Side-chain replacements in a nanobody against a bacterial PqqD family protein

The nanobody covered a patch of beta strands on a bacterial PqqD family protein, together with the adjoining loops and the edge of a helix. Exposed phenylalanines gave this surface a hydrophobic centre, and a strand beside them offered backbone groups for hydrogen bonding.

Target sequence: MAKGRGITLIQEISVSKRLTHLALSDDGFLFDTASGNTFTLNSSATFILRRLIEGRDRKEIAEELCRAYDTGEEIAMQDIDQFLQYLLDLELLPQKDQEKRP

Starting nanobody: QVQLQESGGGLVQAGGSLRVSCAASGRTLSTFLTAWFRQAPGKEREFLAAMLWDGTTFYGDSVRGRFTISRDYAKNSVDLQLDGLRPEDTAVYYCAAIDEKDANPGGSRFRYWGQGTQVTVSS

Computed backbone of the complex, before any changes:
């Protein structure tokens, strides 16, 4: 979540724009066209990222995870948050400070 | 091991077309992500298009609708058709590849790069 109220809208636009540069295959191969880096994702991560790219919110994705993987909503939300942190750690989502890392 | 060689570059007038080819030797590209980039002097390398082993394609924003990536199985190549060329498309065009087995959750860079082919677009 962004810090001030005005920053939240800018961060949401920045995240949406960043996601357009991620190329995802059905079998979990991820290519970041901005950095040139490639990644592998498991099936649940692929499921989550596809829906993020489509513009679905966290609640919608959690509900779909619950149905698809027969899991509880709390576990689904934790999986989504963990995956979002993974994306942030690998610079696949914009950070608050937008700093470059090698 | 895989070795990549680009070809098909040259001089063309604005509005014209070229087809550049990335031919692989040593192994087939059947399990590779193959991508095209370009770099003009003094500019950062720019992503153009990619072909995944399953035929999935991706395009950079600046070239979507003008460039078309395709695979030629007989030549073991991944080709890029360059249509509607403009002087700002002038650059060295590079292909790169990474085998699916070298991808990992923490990230991998392309393992193989060609030497590049020059495309020059005149007014």
């Amino acid at each position: 979540m962004a810090k001030g109220r005005g920053i939240t809208l800018i961060q949401e636009i920045s995240v949406s724009k960043r996601l357009t540069h991620l190329a995802l295959s059905d079998d979990g191969f991820l290519f970041d066209t901005a950095s040139g880096n490639t990644f592998t994702l498991n099936s649940s991560a692929t499921f989550i990222l596809r829906r993020l790219i489509e513009g679905r919110d966290r609640k919608e994705i959690a509900e779909e995870l619950c149905r698809a993987y027969d899991t509880g909503e709390e576990i689904a939300m934790q999986d989504i948050d963990q995956f979002l942190q993974y994306l942030l750690d690998l610079e696949l989502l914009p950070q608050k400070d937008q700093e470059k890392r090698p | 091991q895989v070795q990549l060689q680009e070809s098909g570059g040259g001089l063309v007038q604005a509005g014209g077309s070229l087809r550049v080819s990335c031919a692989a030797s040593g192994r087939t590209l059947s399990t590779f992500l193959t991508a095209w980039f370009r770099q003009a002097p003094g500019k950062e390398r720019e992503f153009l298009a990619a072909m995944l082993w399953d035929g999935t394609t991706f395009y950079g924003d600046s070239v979507r609708g003008r460039f078309t990536i395709s695979r030629d199985y007989a030549k073991n190549s991944v080709d890029l058709q360059l249509d509607g060329l403009r002087p700002e498309d002038t650059a060295v065009y590079y292909c790169a590849a990474i085998d699916e087995k070298d991808a990992n959750p923490g990230g991998s860079r392309f393992r193989y790069w060609g030497q590049g082919t020059q495309v020059t677009v005149s007014s």

Residues are numbered sequentially along each chain, without an antibody numbering scheme. At the start, all three CDRs and framework residue F47 gathered around target F29 and F31, while CDR3 made backbone hydrogen bonds with target T38 and T40. All structures and effects on binding described here were computed, not measured. Each variant carried one or two replacements in the nanobody and was compared with the parent, the best design up to that point.

Variant 1. A103->F and G107->T were made together in CDR3, where A103 rested against target F29 and G107 grazed target T38 and F39. The pair was predicted to be strongly deleterious and was dropped. The model could not place the nanobody reliably, so there were no new contacts to interpret. Either larger side chain may have crowded the loop, and losing glycine may also have restricted its backbone.

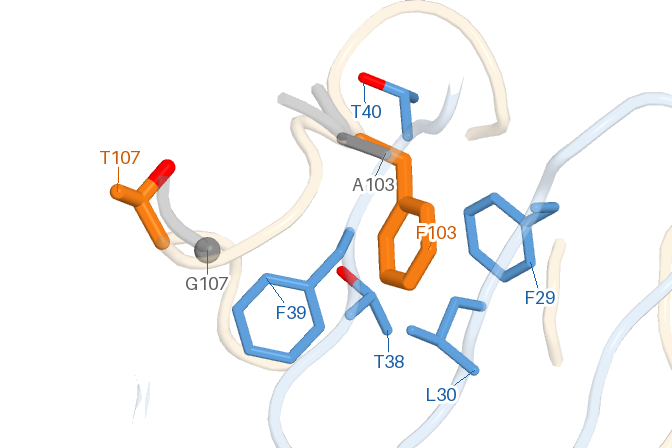
A103->F and G107->T laid onto the parent's pose near target F29, T38, F39 and T40, with old side chains in gray, new ones in orange and target residues in blue. Here and below, any dashes link polar atoms that lie close in one sampled model; the text follows the consensus of the predictions, so the two can differ.

Variant 2. A103->V was combined with G106->T. The alanine lay against target F29, and the glycine made only glancing contact with target F39 and L90. This variant was more likely to bind, by the model, and became the parent. V103 kept F29 and also reached target T38, F39 and T40, suggesting that a small branched side chain filled space the alanine had left empty. T106 remained at the margin, and binder D54 now sat near the like charge of target D27. This comparison could not divide the credit between the replacements.

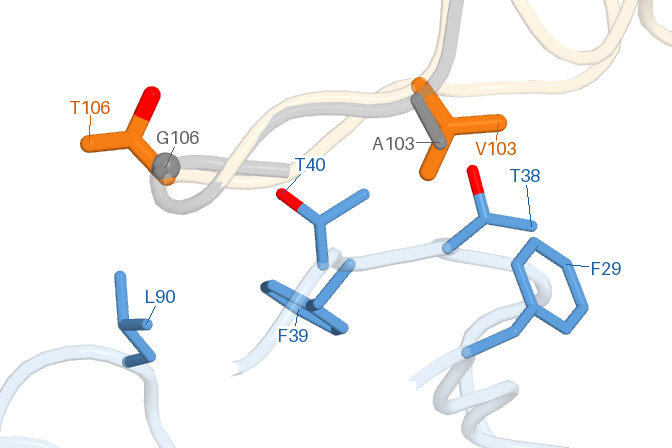
A103->V and G106->T with target F29, T38, F39, T40 and L90.

Variant 3. S108->F replaced a CDR3 serine that was hydrogen-bonded to the backbone of target T38. It was predicted to be highly deleterious, and the parent was kept. No dependable complex emerged. A residue held so close to the target strand probably had no room for a phenyl ring.

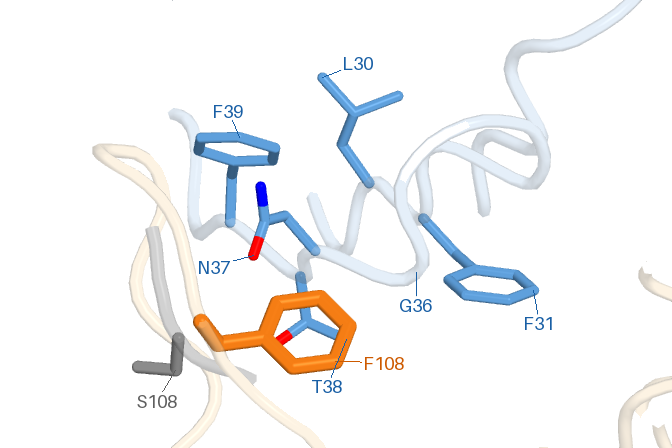
S108->F superimposed on the parent's pose, among target F31, G36, N37, T38 and F39.

Variant 4. I98->V and N104->R changed two CDR3 residues. I98 just brushed target T38, and N104 shared a backbone hydrogen bond with target T40. By the model, the variant was less likely to bind, and it was set aside. V98 still brushed T38 and R104 kept the backbone bond, so the contacts did not explain the loss.

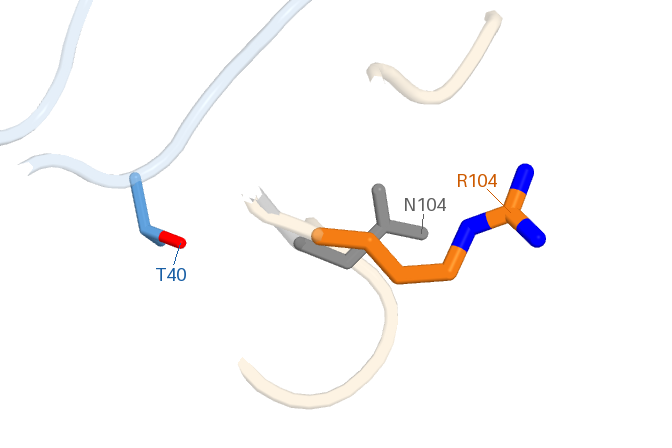
N104->R beside target T40.

Variant 5. F58->I in CDR2 was paired with S108->A. F58 lay over target A23 and L24, while S108 bonded to target T38. The predicted effect was neutral, and neither replacement was taken forward from this variant. I58 touched only A23, but A108 preserved the bonding to T38, which evidently did not need the serine hydroxyl. Opposing effects of the two replacements could not be excluded.

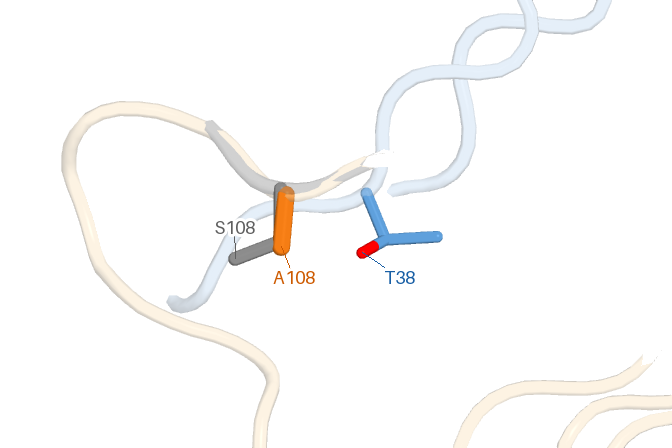
S108->A next to target T38.

Variant 6. L33->Y in CDR1 was made along with S108->A. In the parent, L33 contacted target F29 and S108 bonded to target T38. The combination was predicted to be beneficial, and both replacements entered the new parent. Y33 stayed against F29 and A108 held the same bonds. Nearby, binder L52 gained target S25, F58 gained target L22, and D54 bonded to the backbone of target D26, while W53 lost target F29 and F110 lost target G36. An aromatic ring at 33 may have suited the phenylalanine patch and resettled CDR2, although neither replacement was tested alone.

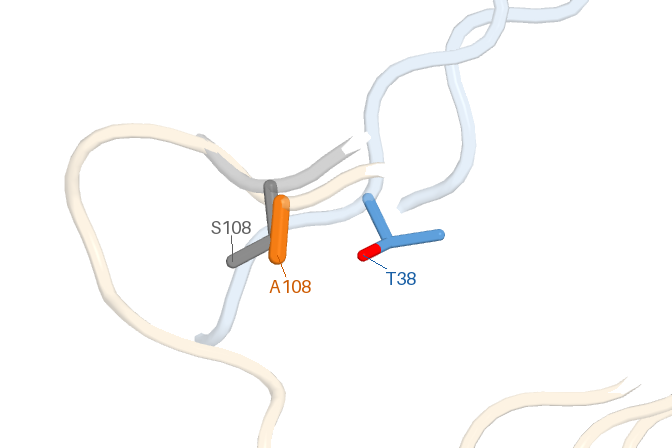
S108->A and the neighbouring target residue T38.

Variant 7. L52->G and R109->G removed two side chains. L52 in CDR2 leaned on target S25 and F29, and R109 in CDR3 hydrogen-bonded to the backbone of target S35. The model rated this variant less likely to bind, so the parent stood. G52 had no consistent contact, and G109 only skimmed target G36 and N37. Binder A50 lost target F31, and F58 exchanged target L22 and T33 for L24. Reduced cover of F29, the missing bond or more flexible loops could each have contributed.

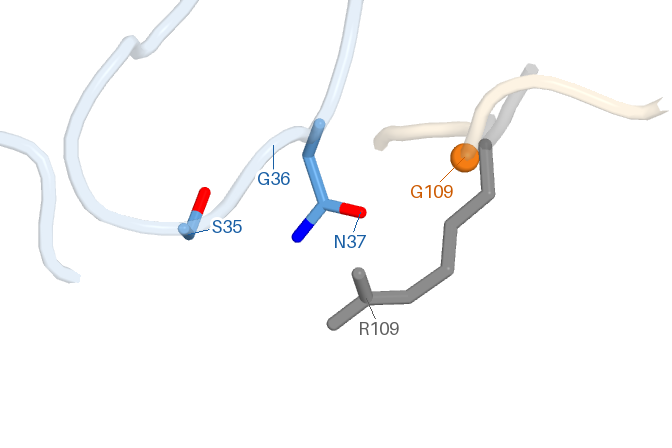
R109->G alongside target S35, G36 and N37.

Variant 8. T106->G restored the starting residue at a position that lightly touched target F39 and L90. The reversal was predicted to be deleterious, and threonine was retained. Glycine made the same faint contacts, so these did not account for the difference. Threonine may have helped by limiting the flexibility of CDR3, and it may therefore have shared in the gain of variant 2.

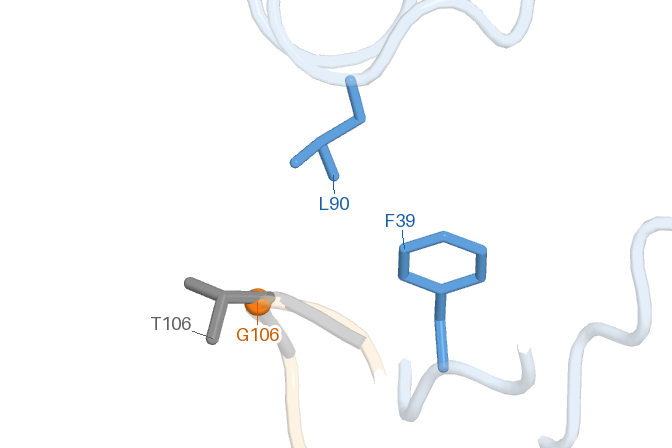
T106->G near target F39 and L90.

Variant 9. Y33->F removed the hydroxyl from the CDR1 ring that rested on target F29. This replacement was predicted to be beneficial and gave the next parent. F33 contacted target F31 and T38 as well as F29. Binder W53 returned to F29, and F58 added target L24 and F29. Meanwhile binder A50 lost F31, L52 lost target S25, and D54 lost its bond to target D26. Without a polar tip to accommodate, the ring probably settled more fully into the hydrophobic centre.

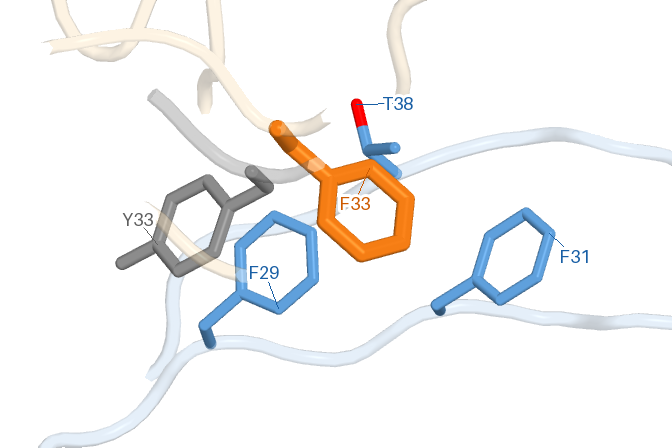
Y33->F with target F29, F31 and T38.

Variant 10. G107->T was combined with R109->L. G107 lay at the edge of target T38 and F39, and R109 bonded to the backbone of target S35. The variant was far less likely to bind, by the model, and was discarded. Its placement on the target was uncertain. G107->T was shared with variant 1, which fared similarly, so the loop may need glycine's small size or backbone freedom here. That remained a suspicion, since the replacement was never made alone.

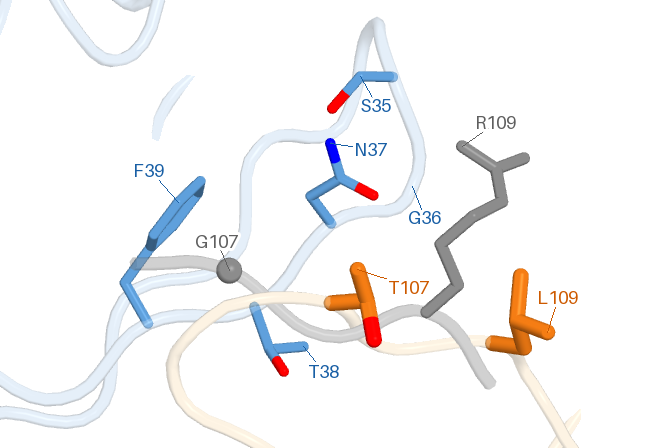
G107->T and R109->L by the target stretch from S35 to F39.

Variant 11. V103->W and F110->G enlarged one CDR3 side chain and removed another. V103 nestled among target F29, T38, F39 and T40, while F110 met target F31. The prediction was strongly deleterious, leaving the parent unchanged. No trustworthy binding arrangement was found. Tryptophan may have overfilled the space that suited valine, echoing the phenylalanine of variant 1, and glycine would have taken hydrophobic cover away from F31.

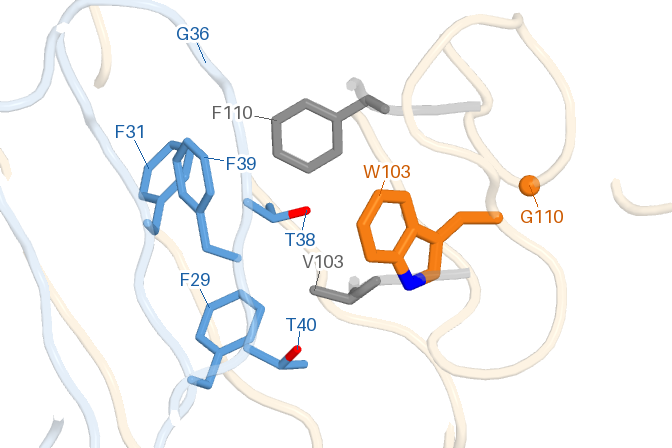
V103->W and F110->G overlaid on the parent's pose, with target F29, F31, G36, T38, F39 and T40.

Variant 12. R109->P and F110->L replaced the arginine bonded to target S35 and the phenylalanine touching target F31. Together they were predicted to be neutral and were not adopted. P109 gave up the bond and sat loosely by target G36 and N37, whereas L110 maintained contact with F31. The S35 bond thus appeared dispensable in this setting, and leucine seemed an adequate hydrophobic partner for F31.

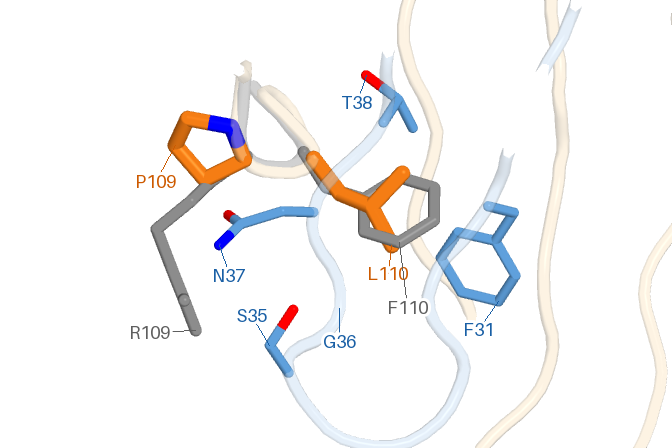
R109->P and F110->L near target F31, S35, G36, N37 and T38.

Variant 13. F110->W enlarged the ring that contacted target F31. The model made binding much less likely, and F110 stayed. W110 kept F31, reached target T38 and hydrogen-bonded to the backbone of target G36, while binder L52 regained target S25. However, binder F33 lost F31 and T38, and W53 lost target F29. The indole probably won its contacts by displacing F33, and an added hydrogen bond did not make up for the disturbed core.

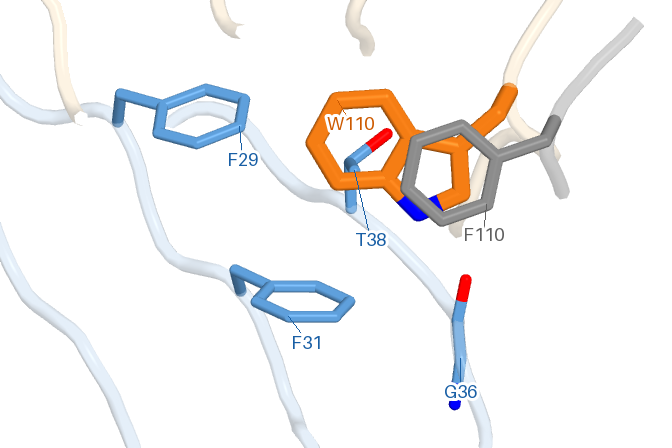
F110->W among target F29, F31, G36 and T38.

Variant 14. L52->Y and F58->L were made in CDR2. L52 touched target F29, and F58 spread across target A23, L24, S25 and F29. The pair was predicted to be deleterious and was not kept. Y52 still met F29, but L58 contacted only target A23 and F31. Binder D54 was no longer close to target D27, yet the variant still fell behind. Narrower coverage at 58 was a plausible cause, although the tyrosine could also have contributed.

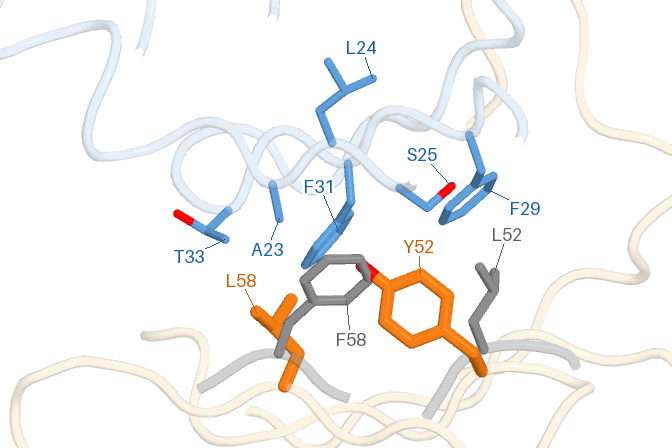
L52->Y and F58->L with target A23, L24, S25, F29 and F31.

Variant 15. F58->R put a charged side chain in place of the ring covering target A23, L24, S25 and F29. Binding became less likely, by the model, and the parent was retained. R58 kept A23 and hydrogen-bonded to the backbone of target T20. Binder A50 regained target F31, L52 regained S25, and D54 drew away from target D27. These changes apparently could not compensate for losing a broad nonpolar face.

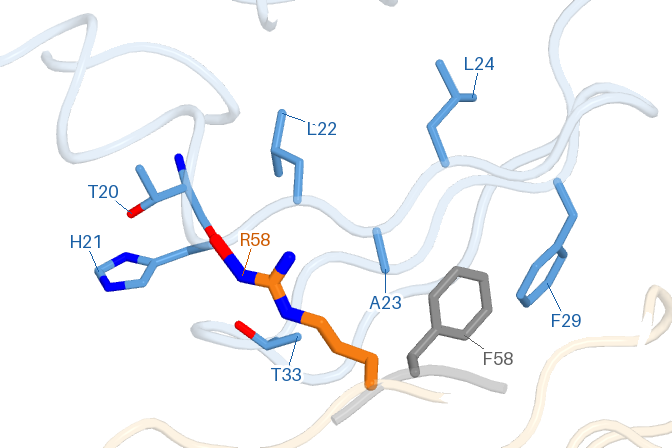
F58->R near target T20, H21, L22, A23, L24 and F29.

Variant 16. D54->N accompanied F58->V. D54 sat near the like-charged target D27, and F58 covered target A23, L24, S25 and F29. A deleterious effect was predicted, so neither was carried forward. N54 removed the charge pairing and lightly touched S25 and D27, while V58 reached only A23. Any electrostatic relief was probably outweighed by the smaller footprint at 58.

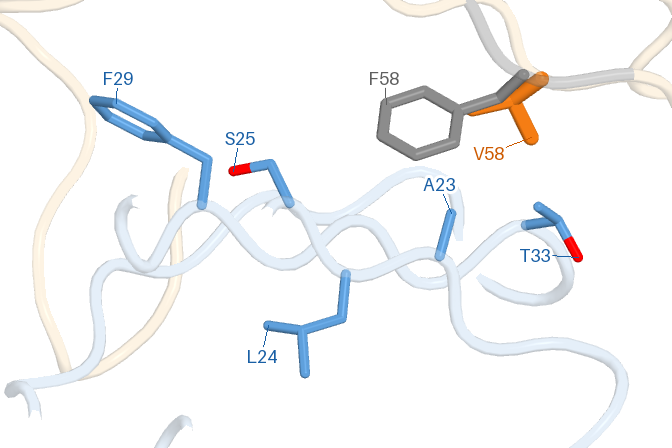
F58->V with target A23, L24, S25, F29 and T33.

Variant 17. T56->E changed a CDR2 residue that had no persistent contact with the target. It was predicted to be neutral, and the parent remained. E56 lay against target S25 and hydrogen-bonded to it, but binder F58 lost target F29. The new bond may have been offset by that loss, or may have been worth little where water could compete for it.

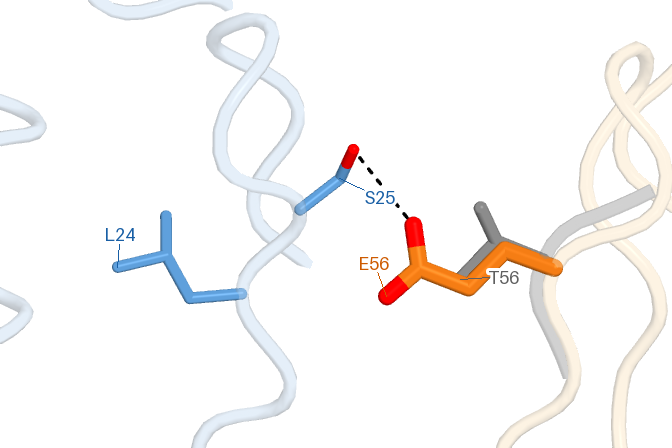
T56->E beside target L24 and S25.

Variant 18. L52->K and W53->V replaced two CDR2 residues that both contacted target F29. By the model, the variant was about as likely to bind as the parent, which was kept. K52 retained F29, hydrogen-bonded to target S25 and formed a salt bridge with target D27. V53 made no lasting contact, and binder E100 came against F29. Lysine seemed a good chemical match for this acidic rim, but its gains may have been cancelled by losing the tryptophan.

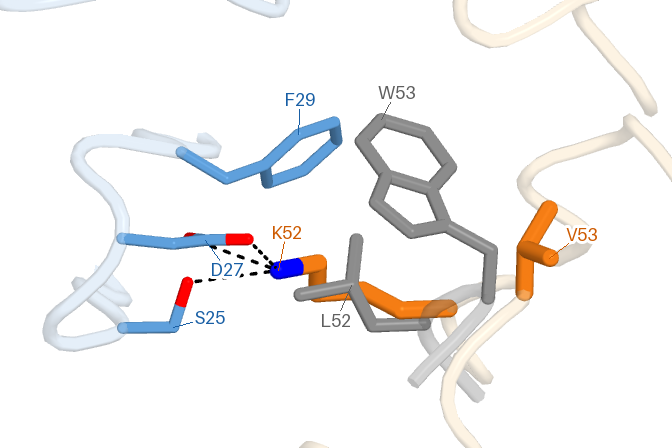
L52->K and W53->V with target S25, D27 and F29.

The best design overall was variant 9, which differed from the start by L33->F, A103->V, G106->T and S108->A. It was predicted to be far more likely to bind than the starting nanobody, and its interface was modelled with confidence.

Final nanobody: QVQLQESGGGLVQAGGSLRVSCAASGRTLSTFFTAWFRQAPGKEREFLAAMLWDGTTFYGDSVRGRFTISRDYAKNSVDLQLDGLRPEDTAVYYCAAIDEKDVNPTGARFRYWGQGTQVTVSS

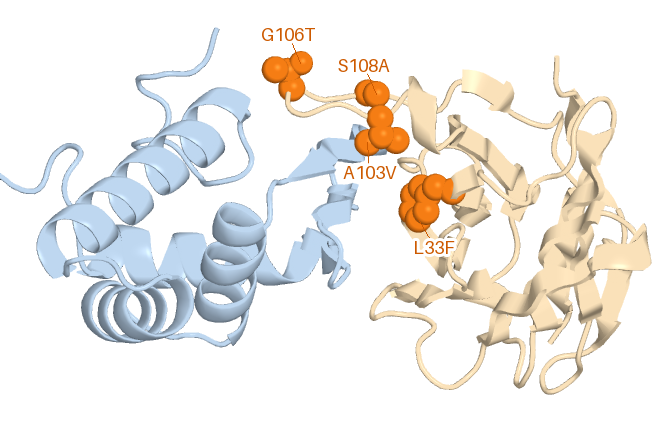
The whole final complex, with the target in pale blue, the nanobody in pale orange and the side chains that differ from the start as orange spheres.

The predictions favored closely fitted hydrophobic cover of target F29 and F31, supplied by binder F33, F47, L52, W53, F58, V103 and F110. Phenylalanine was preferred to tyrosine at 33, and compact valine suited 103. Position 58 favored a broad aromatic face, since variants with arginine, leucine or valine fell behind and the one with isoleucine only held level. Position 110 suited phenylalanine and tolerated leucine alongside P109.

Along the target strand, the favored designs kept the backbone bonds from binder 104 and 108 to target T40 and T38, as well as the bond from P105 to target Y86. They had threonine at 106, glycine at 107 and a small residue at 108. The predictions argued most strongly against phenylalanine at 108 and tryptophan at 110 and, from paired replacements only, against large rings at 103, threonine at 107 and glycine at 110. New polar contacts around target S25 and D27 were tolerated but brought no net predicted gain in variants that also gave up a hydrophobic contact with F29.